Mutating a minibinder against a Myxococcia ACT domain-containing protein

A leucine on a short, proline-flanked strand lay at the centre of the site on this target, an ACT domain-containing protein from Myxococcia. A 66-residue minibinder was mutated against it in rounds, each made on the parent, the best design so far. Every complex was a computer model, and every binding outcome a prediction drawn from it, with nothing measured.

Target sequence: MKAYAILSASGPDRAGIVYDVSQFLFVHNCNLEDSRMAVLGGQFALIALFSGEAPDVARLRADLPAFEQASALRAMVFDAANPSASSRPPALPVRLEVVAMDAPGILARLSEVLKRFGVNIETLDAHLAPAPLSGTTVSSIKMKLLVPQEVQLKTVKEALSELADEINLDLVFQPVQE

Starting binder: WRFYLNEEDEDSEEALRHARWIIENIIEDLTPEEIEEVIREAMEIRDREGISFQEALRKVMEALFR

Backbone model:
Amino acid sequence: MKAYAILSASGPDRAGIVYDVSQFLFVHNCNLEDSRMAVLGGQFALIALFSGEAPDVARLRADLPAFEQASALRAMVFDAANPSASSRPPALPVRLEVVAMDAPGILARLSEVLKRFGVNIETLDAHLAPAPLSGTTVSSIKMKLLVPQEVQLKTVKEALSELADEINLDLVFQPVQE
Amino acid sequence: WRFYLNEEDEDSEEALRHARWIIENIIEDLTPEEIEEVIREAMEIRDREGISFQEALRKVMEALFR
């Protein structure tokens, strides 16, 4: 019987981290199903969905401290749902892109509006960048959103636009094409 | 266009309600009659081509958007 789990790992970045993680899964007869990783400020972080037979996953979990020591990573394992479950609630993926002069609290304000409507943030990329002509530091935030059934996109967009007018954000809010 | 519909019970009233919700939120300014026509065309394509309703709906909506 196939069990699903999440491996979360982080630590100082170096060559070979992905190999170490993938080898750890492989020697325990587990399969990597989906993963996201990033390196920021010299630190590596990864979240991975994997599957295997229940005894193999249990053994992988028991071996986690040895993996941490050998790899110099901090890691955790959680149980996860089968991603192939047939029923998926109706939903609309939407892209939100925001550019504004750098200021504290922009993400907090954006996420508050999204939370009001039950909108989930699936991915988020945020960074500081120089503006193309002036060189002024701006905050750039890109999100993939999942809007739940029966929520009107116009209503969410209006709330986000009101915020944008209040604190001077440039925003794009549109359904995902592709 | 990306969207998620429950692919079981495609012809149920609940499934049709969700389809209408998707259509009206992706394509602005459609009348209720136009939305029903989109659904009808998608069902015809599904039946004719043997593809899922979700794939058929995507085809009809993309043709409208050009």

The central leucine was target Leu92, touched by Trp21, Ile22, Asn25 and Ile26 from the binder's first helix. That helix also faced the target loop from Gln149 to Gln152. The binder's N-terminal loop ran alongside the target, forming backbone hydrogen bonds from Arg2 to target Val176 and from Tyr4 to target Ala91.

Once p.Tyr4Phe and p.Trp21Tyr were made in round 1, the binder was predicted to grip the target far more loosely than the parent. No reliable complex emerged. Binder Trp21 had lain against target Pro90 to Leu92 and Pro148 to Glu150, and hydrogen-bonded to the Val151 backbone. A smaller ring might not span that surface, though the loss of the hydroxyl from binder Tyr4, near target Arg88, could also have mattered.

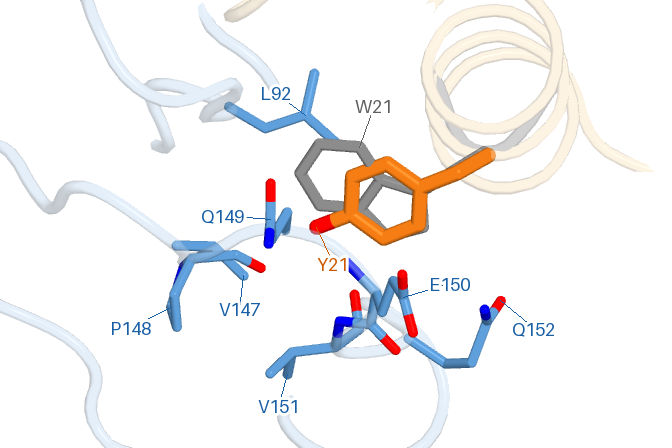
p.Trp21Tyr laid onto the parent's pose near target Leu92 and Val147 to Gln152, with the old side chain gray, the new one orange and target residues blue. Here and below, any dashes link polar atoms that lie close in one sampled model; a bond that most other predictions lack is treated as absent in the text.

In round 2, predicted binding after p.Tyr4Trp and p.Asn25Gln was weaker. Binder Trp4 still touched target Arg88, Ala91, Pro93 and Leu146, but traded the backbone pairing with Ala91 for a hydrogen bond to the Pro89 backbone. Binder Gln25 kept the asparagine's bonds to target Gln152 and Leu153, while Glu24 lost its bond to Gln152 and Trp21 shifted from Pro90 toward Val147. The bulkier ring may have pulled the loop out of register.

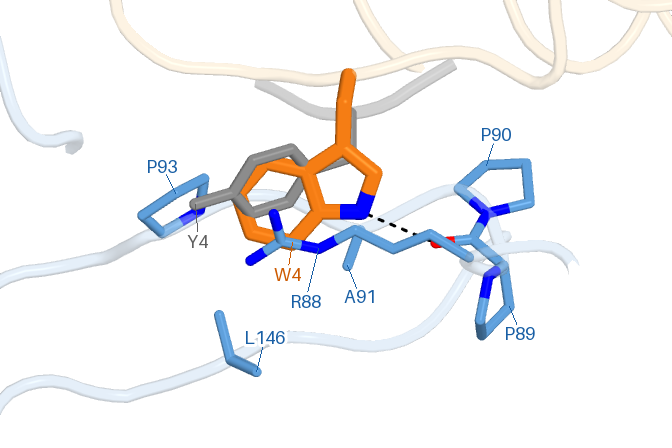
p.Tyr4Trp beside target Arg88 to Ala91, Pro93 and Leu146.

Round 3 carried p.Asn6Val, p.Ile22Tyr and p.Glu24Ala, and predicted affinity was flagged sharply down. The model could not settle on a placement. Valine and alanine could not supply the hydrogen bonds that binder Asn6 and Glu24 had made to target Ser87 and Gln152, and tyrosine may have crowded target Leu92. Any of these could have contributed.

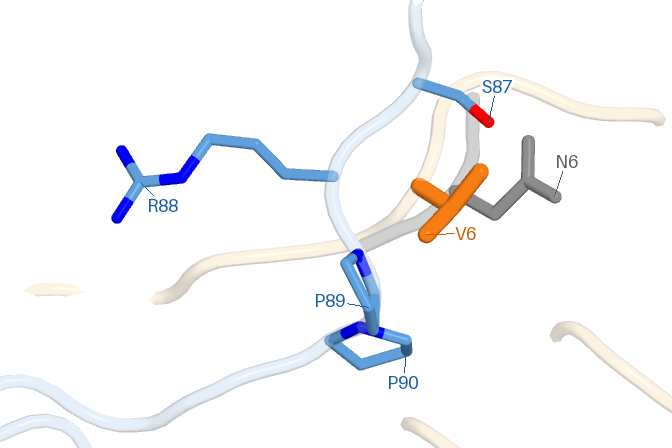
p.Asn6Val beside target Ser87 to Pro90.

With p.Phe3Met and p.Asn6Asp in round 4, the modelled grip was much looser, again without a dependable complex. Binder Phe3 had only grazed target Ala91 to Pro93, and Asn6 had bonded to Ser87. These modest contacts did not explain so large a drop, although the phenyl ring might have steadied the binder's own loop.

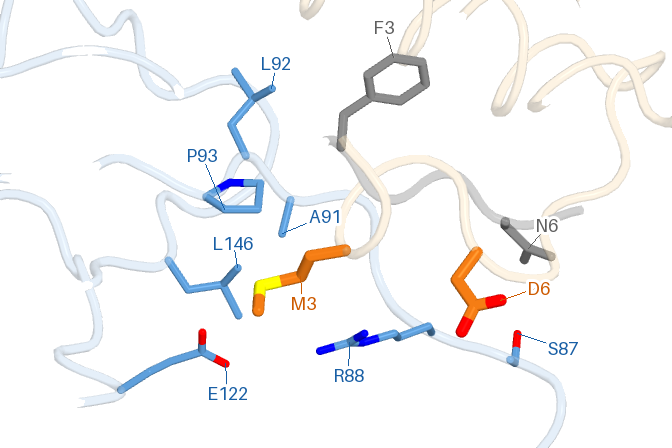
p.Phe3Met and p.Asn6Asp laid onto the parent's pose near target Ser87, Arg88 and Ala91 to Pro93.

Computed binding after p.Arg2Glu and p.Phe65Ala, in round 5, was stronger. Binder Glu2 kept the packing on target Pro93 and Val176 and the backbone bond to Val176. It gave up the arginine's contacts with Glu178 and formed a salt bridge with Lys144, so an acid plausibly suited this spot beside a lysine. Position 65, in the binder's third helix, had no lasting target contact either way, but its share could not be separated. Both mutations were carried forward.

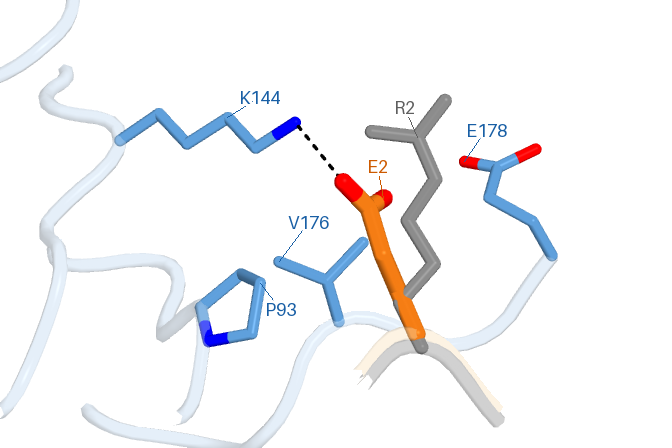
p.Arg2Glu among target Pro93, Lys144, Val176 and Glu178.

For p.His18Gln, p.Ile27Phe and p.Glu28Pro in round 6, predicted affinity went up. Binder Gln18 lay against target Pro90 and Gln149 as histidine had, but lost the hydrogen bond to Gln149, which binder Glu14 picked up. Positions 27 and 28 stayed off the target, in the loop after the first helix, where proline might have restricted the backbone usefully. All three passed into the parent.

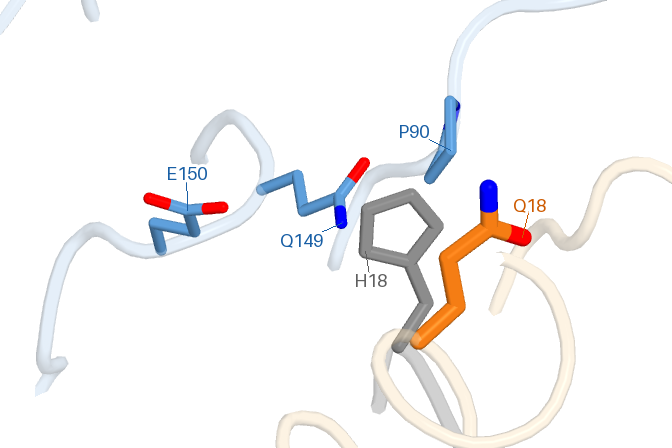
p.His18Gln beside target Pro90, Gln149 and Glu150.

Round 7 introduced p.Glu2Gly and p.Tyr4Phe, and the binder was expected to hold on far more loosely. Glycine lost the salt bridge to target Lys144 and the backbone bond to Val176, and hardly reached Pro93. Binder Phe4 kept its pairing with target Ala91, but lost Pro93 and the hydrogen bond that Tyr4 made to Arg88 in this parent. Stripping these groups and adding a flexible glycine probably loosened the N-terminal loop.

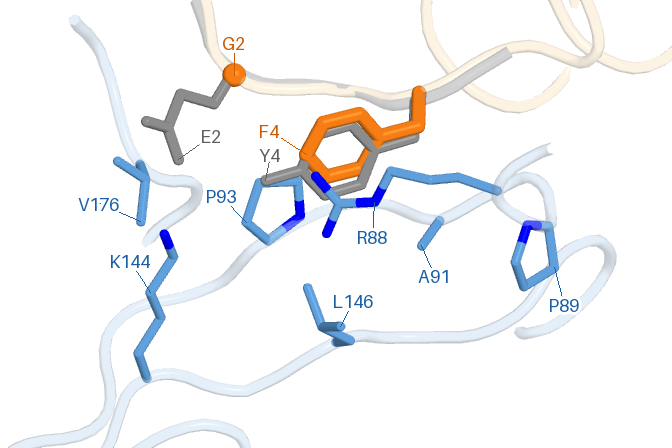
p.Tyr4Phe and p.Glu2Gly near target Arg88, Ala91, Pro93, Lys144 and Val176.

After p.Ala15Ile and p.Ala19Gly in round 8, predicted binding was stronger. Both positions lay in the first helix, and neither had steady contact with the target before or after. Binder Gln18 actually lost its packing on target Gln149, and Asn25 its hydrogen bond to Gln152. The contacts did not explain the gain, which might have come from how the helix sat within the binder. The pair was kept.

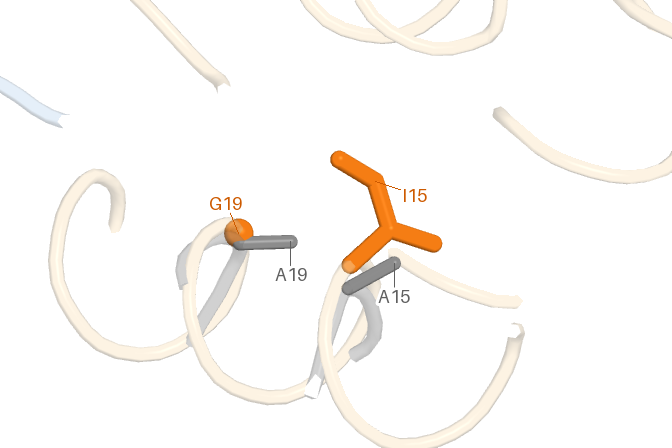
p.Ala15Ile and p.Ala19Gly, with no target residue near enough to draw.

Round 9 tested p.Arg17Gln and p.Ile22Ala, and the affinity prediction was down. Neutral glutamine gave up the salt bridge from binder Arg17 to target Glu150, and the short alanine scarcely reached target Leu92. Binder Ile26 also came off Leu92, and Trp21 off Val147. Thinner hydrophobic cover over the leucine was a likely cost, alongside the lost charge pair.

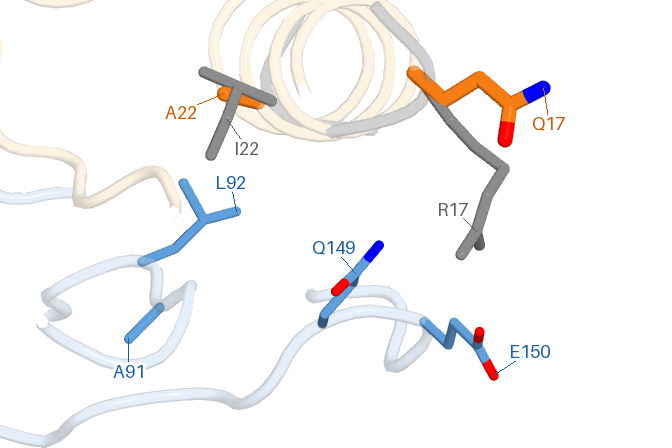
p.Ile22Ala and p.Arg17Gln near target Ala91, Leu92, Gln149 and Glu150.

Once p.Leu5Ile and p.Asn6Arg were made in round 10, the modelled binder gripped more tightly. Binder Asn6 had by then been resting on target Pro90 alone, whereas the longer arginine lay along Ser87, Arg88 and Pro90. It formed no salt bridge, so any benefit probably came from its reach. Binder Ile5 lost the leucine's faint contacts with target Arg88 and Pro90, and Asn25 regained its bond to Gln152. This variant became the parent.

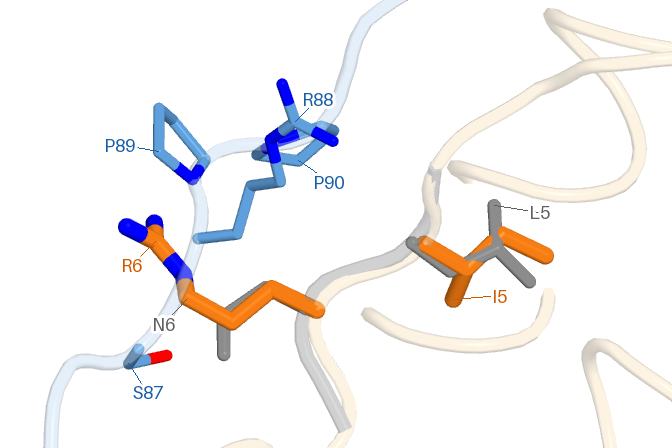
p.Asn6Arg and p.Leu5Ile along target Ser87 to Pro90.

In round 11, binding after p.Tyr4Arg, p.Arg6Asp and p.Arg17Ser was computed to be weaker. Binder Arg4 kept the pairing with target Ala91 and added a bond to the Pro89 backbone, but left Pro93 and brought a possibly repulsive positive charge close to Arg88. Binder Asp6 touched target Arg88 to Pro90 without a salt bridge and lost Ser87. Binder Arg17 had already drifted to the fringe of target Glu150, so serine had little to lose. Binder Asn25 again lost its bond to target Gln152.

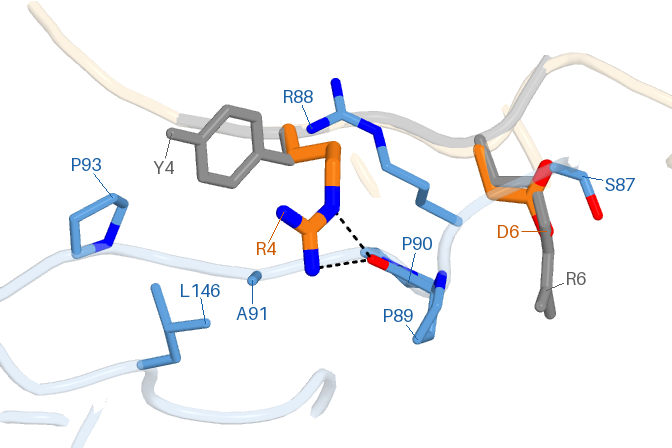
p.Tyr4Arg and p.Arg6Asp near target Ser87 to Ala91 and Pro93.

With p.Glu2Ile and p.Asn25Gln in round 12, predicted affinity was about flat, and the parent was retained. Binder Ile2 kept the backbone bond to target Val176 and packed on Pro93, Val176 and Glu178. It lost the salt bridge to Lys144 but also removed an acid from beside Glu178, changes that may have offset each other. Binder Gln25 again reproduced the asparagine's contacts, while Glu24 lost its bond to target Gln152. This tolerance cast more suspicion on Trp4 in round 2.

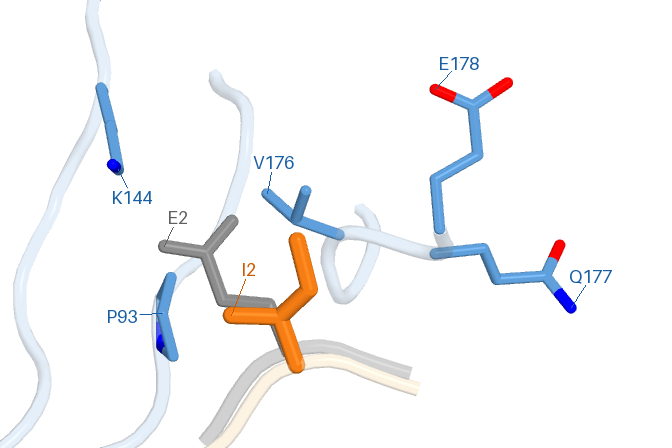
p.Glu2Ile among target Pro93, Lys144 and Val176 to Glu178.

Round 13 combined p.Arg17Lys, p.Ile26Tyr and p.Glu62Leu, and the predicted grip loosened. Binder Lys17 restored a salt bridge to target Glu150, Tyr26 touched Leu92 and Pro175 as isoleucine had, and position 62 stayed clear of the target. However, binder Trp1 lost target Pro175 and Glu2 moved away from Lys144 and Glu178. The larger tyrosine may have displaced the N-terminus from the proline they shared.

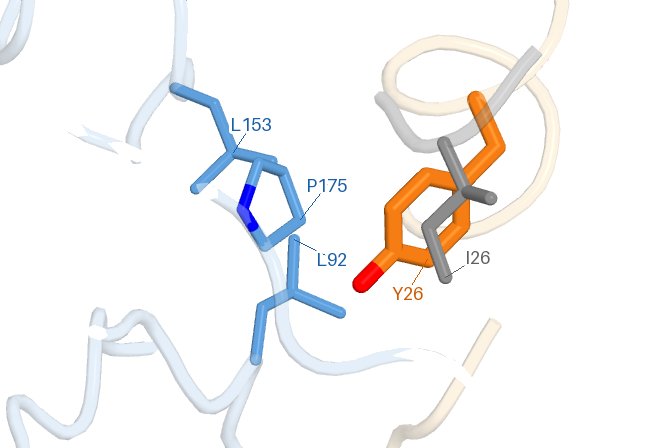
p.Ile26Tyr beside target Leu92, Leu153 and Pro175.

Modelled binding after p.Tyr4Met and p.Arg6Tyr, in round 14, was far weaker. Binder Met4 preserved the packing on target Arg88, Ala91 and Pro93 and the backbone pairing, while Tyr6 kept Ser87 and Pro90 but lost Arg88. So small a change in contacts did not account for the drop. A flexible methionine may have filled the space less well than a flat ring.

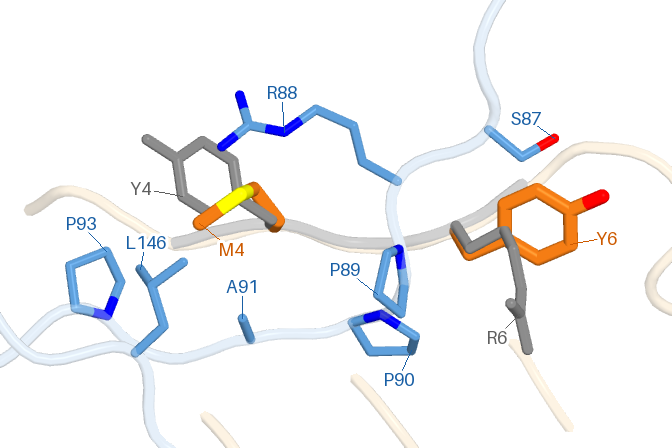
p.Tyr4Met and p.Arg6Tyr near target Ser87 to Ala91 and Pro93.

For p.Glu14Leu and p.Asn25Ile in round 15, predicted affinity fell steeply, and no trustworthy complex was found. Binder Glu14 had hydrogen-bonded to target Gln149, and Asn25 to Gln152 and the Leu153 backbone. Neither hydrocarbon side chain could do so. Since glutamine had preserved the contacts at position 25, the amide there probably mattered more than its exact length.

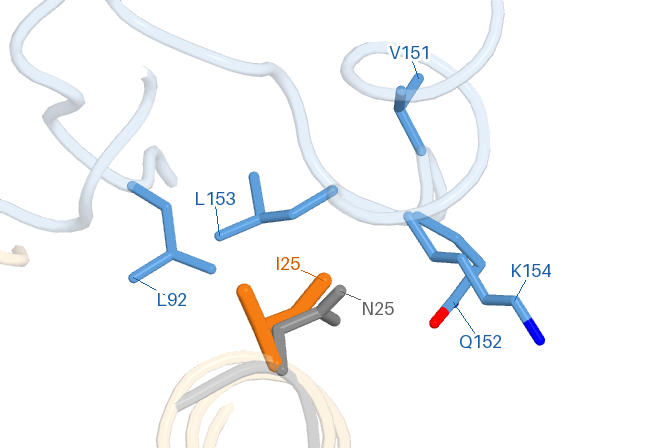
p.Asn25Ile laid onto the parent's pose near target Leu92 and Val151 to Lys154.

Once p.Glu2Lys and p.Trp21Phe were made in round 16, the expected grip was far looser, and the binder could not be placed with confidence. Lysine would have put a positive charge where binder Glu2 paired with target Lys144, although the starting design had docked with arginine there. Phenylalanine lacked both the breadth of Trp21 and the ring NH suited to bonding the target Val151 backbone. As in round 1, shrinking this ring was a suspect but was not tested alone.

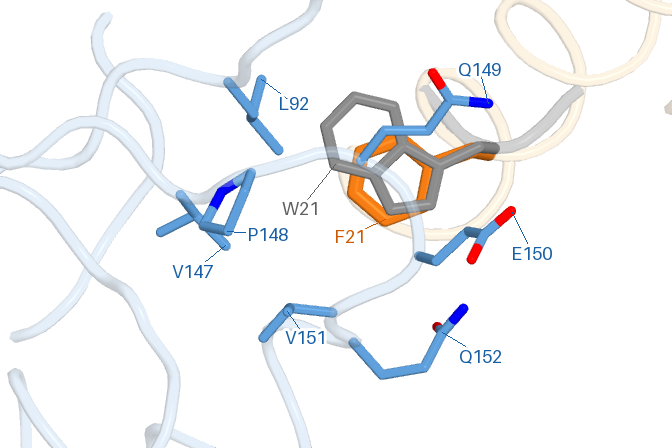
p.Trp21Phe beside target Leu92 and Val147 to Gln152.

In round 17, predicted binding after p.Trp1Asn and p.Phe3Val was much weaker, with the placement unresolved. Binder Trp1 had rested on target Pro175 and Gln177, a surface that a small polar asparagine would cover poorly. Binder Phe3 had only brushed target Ala91 to Pro93, yet both variants lacking it fared badly, which suggested a structural role for its ring.

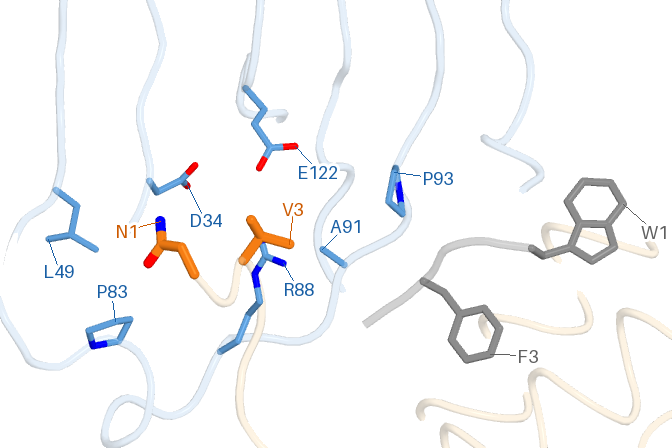
p.Trp1Asn and p.Phe3Val laid onto the parent's pose near target Arg88, Ala91 and Pro93.

The best design overall came from round 10. It carried p.Arg2Glu, p.Leu5Ile, p.Asn6Arg, p.Ala15Ile, p.His18Gln, p.Ala19Gly, p.Ile27Phe, p.Glu28Pro and p.Phe65Ala, and was predicted to bind far better than the start, with a confidently modelled interface.

Final binder: WEFYIREEDEDSEEILRQGRWIIENIFPDLTPEEIEEVIREAMEIRDREGISFQEALRKVMEALAR

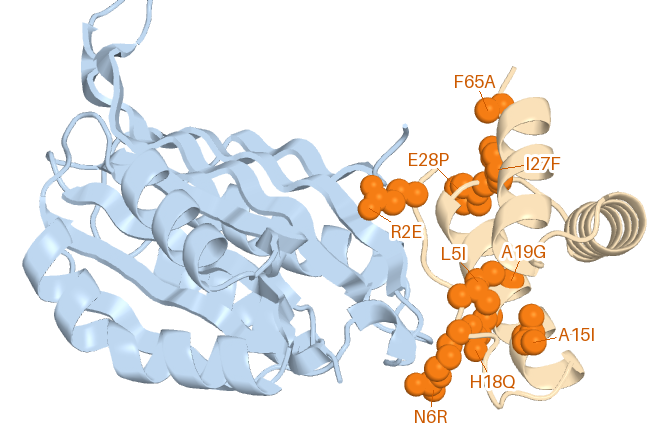
The whole final complex, with the target pale blue, the binder pale orange and the side chains that differ from the start as orange spheres.

Because mutations always came in groups, the preferences at single positions remained inferences. On the binder's first helix, the predictions favored tryptophan at 21, spanning target Pro90 to Leu92 and Val147 to Glu150, and medium aliphatic side chains at 22 and 26 over Leu92. They favored an amide at 25 for target Gln152 and the Leu153 backbone, with hydrogen-bonding side chains at 14 and 24 for Gln149 and Gln152.

In the binder's N-terminal loop, they favored backbone pairing with target Val176 and Ala91, supported by Trp1 on target Pro175, Phe3, and Tyr4 between target Arg88 and Pro93. Position 2 suited glutamate facing target Lys144 or, about equally, isoleucine, and position 6 suited a long arginine along target Ser87, Arg88 and Pro90. The predictions argued against smaller rings at 21, replacing the aromatics at 1, 3 and 4, glycine or lysine at 2, alanine at 22, tyrosine at 22 or 26, and hydrocarbon side chains at 14 and 25.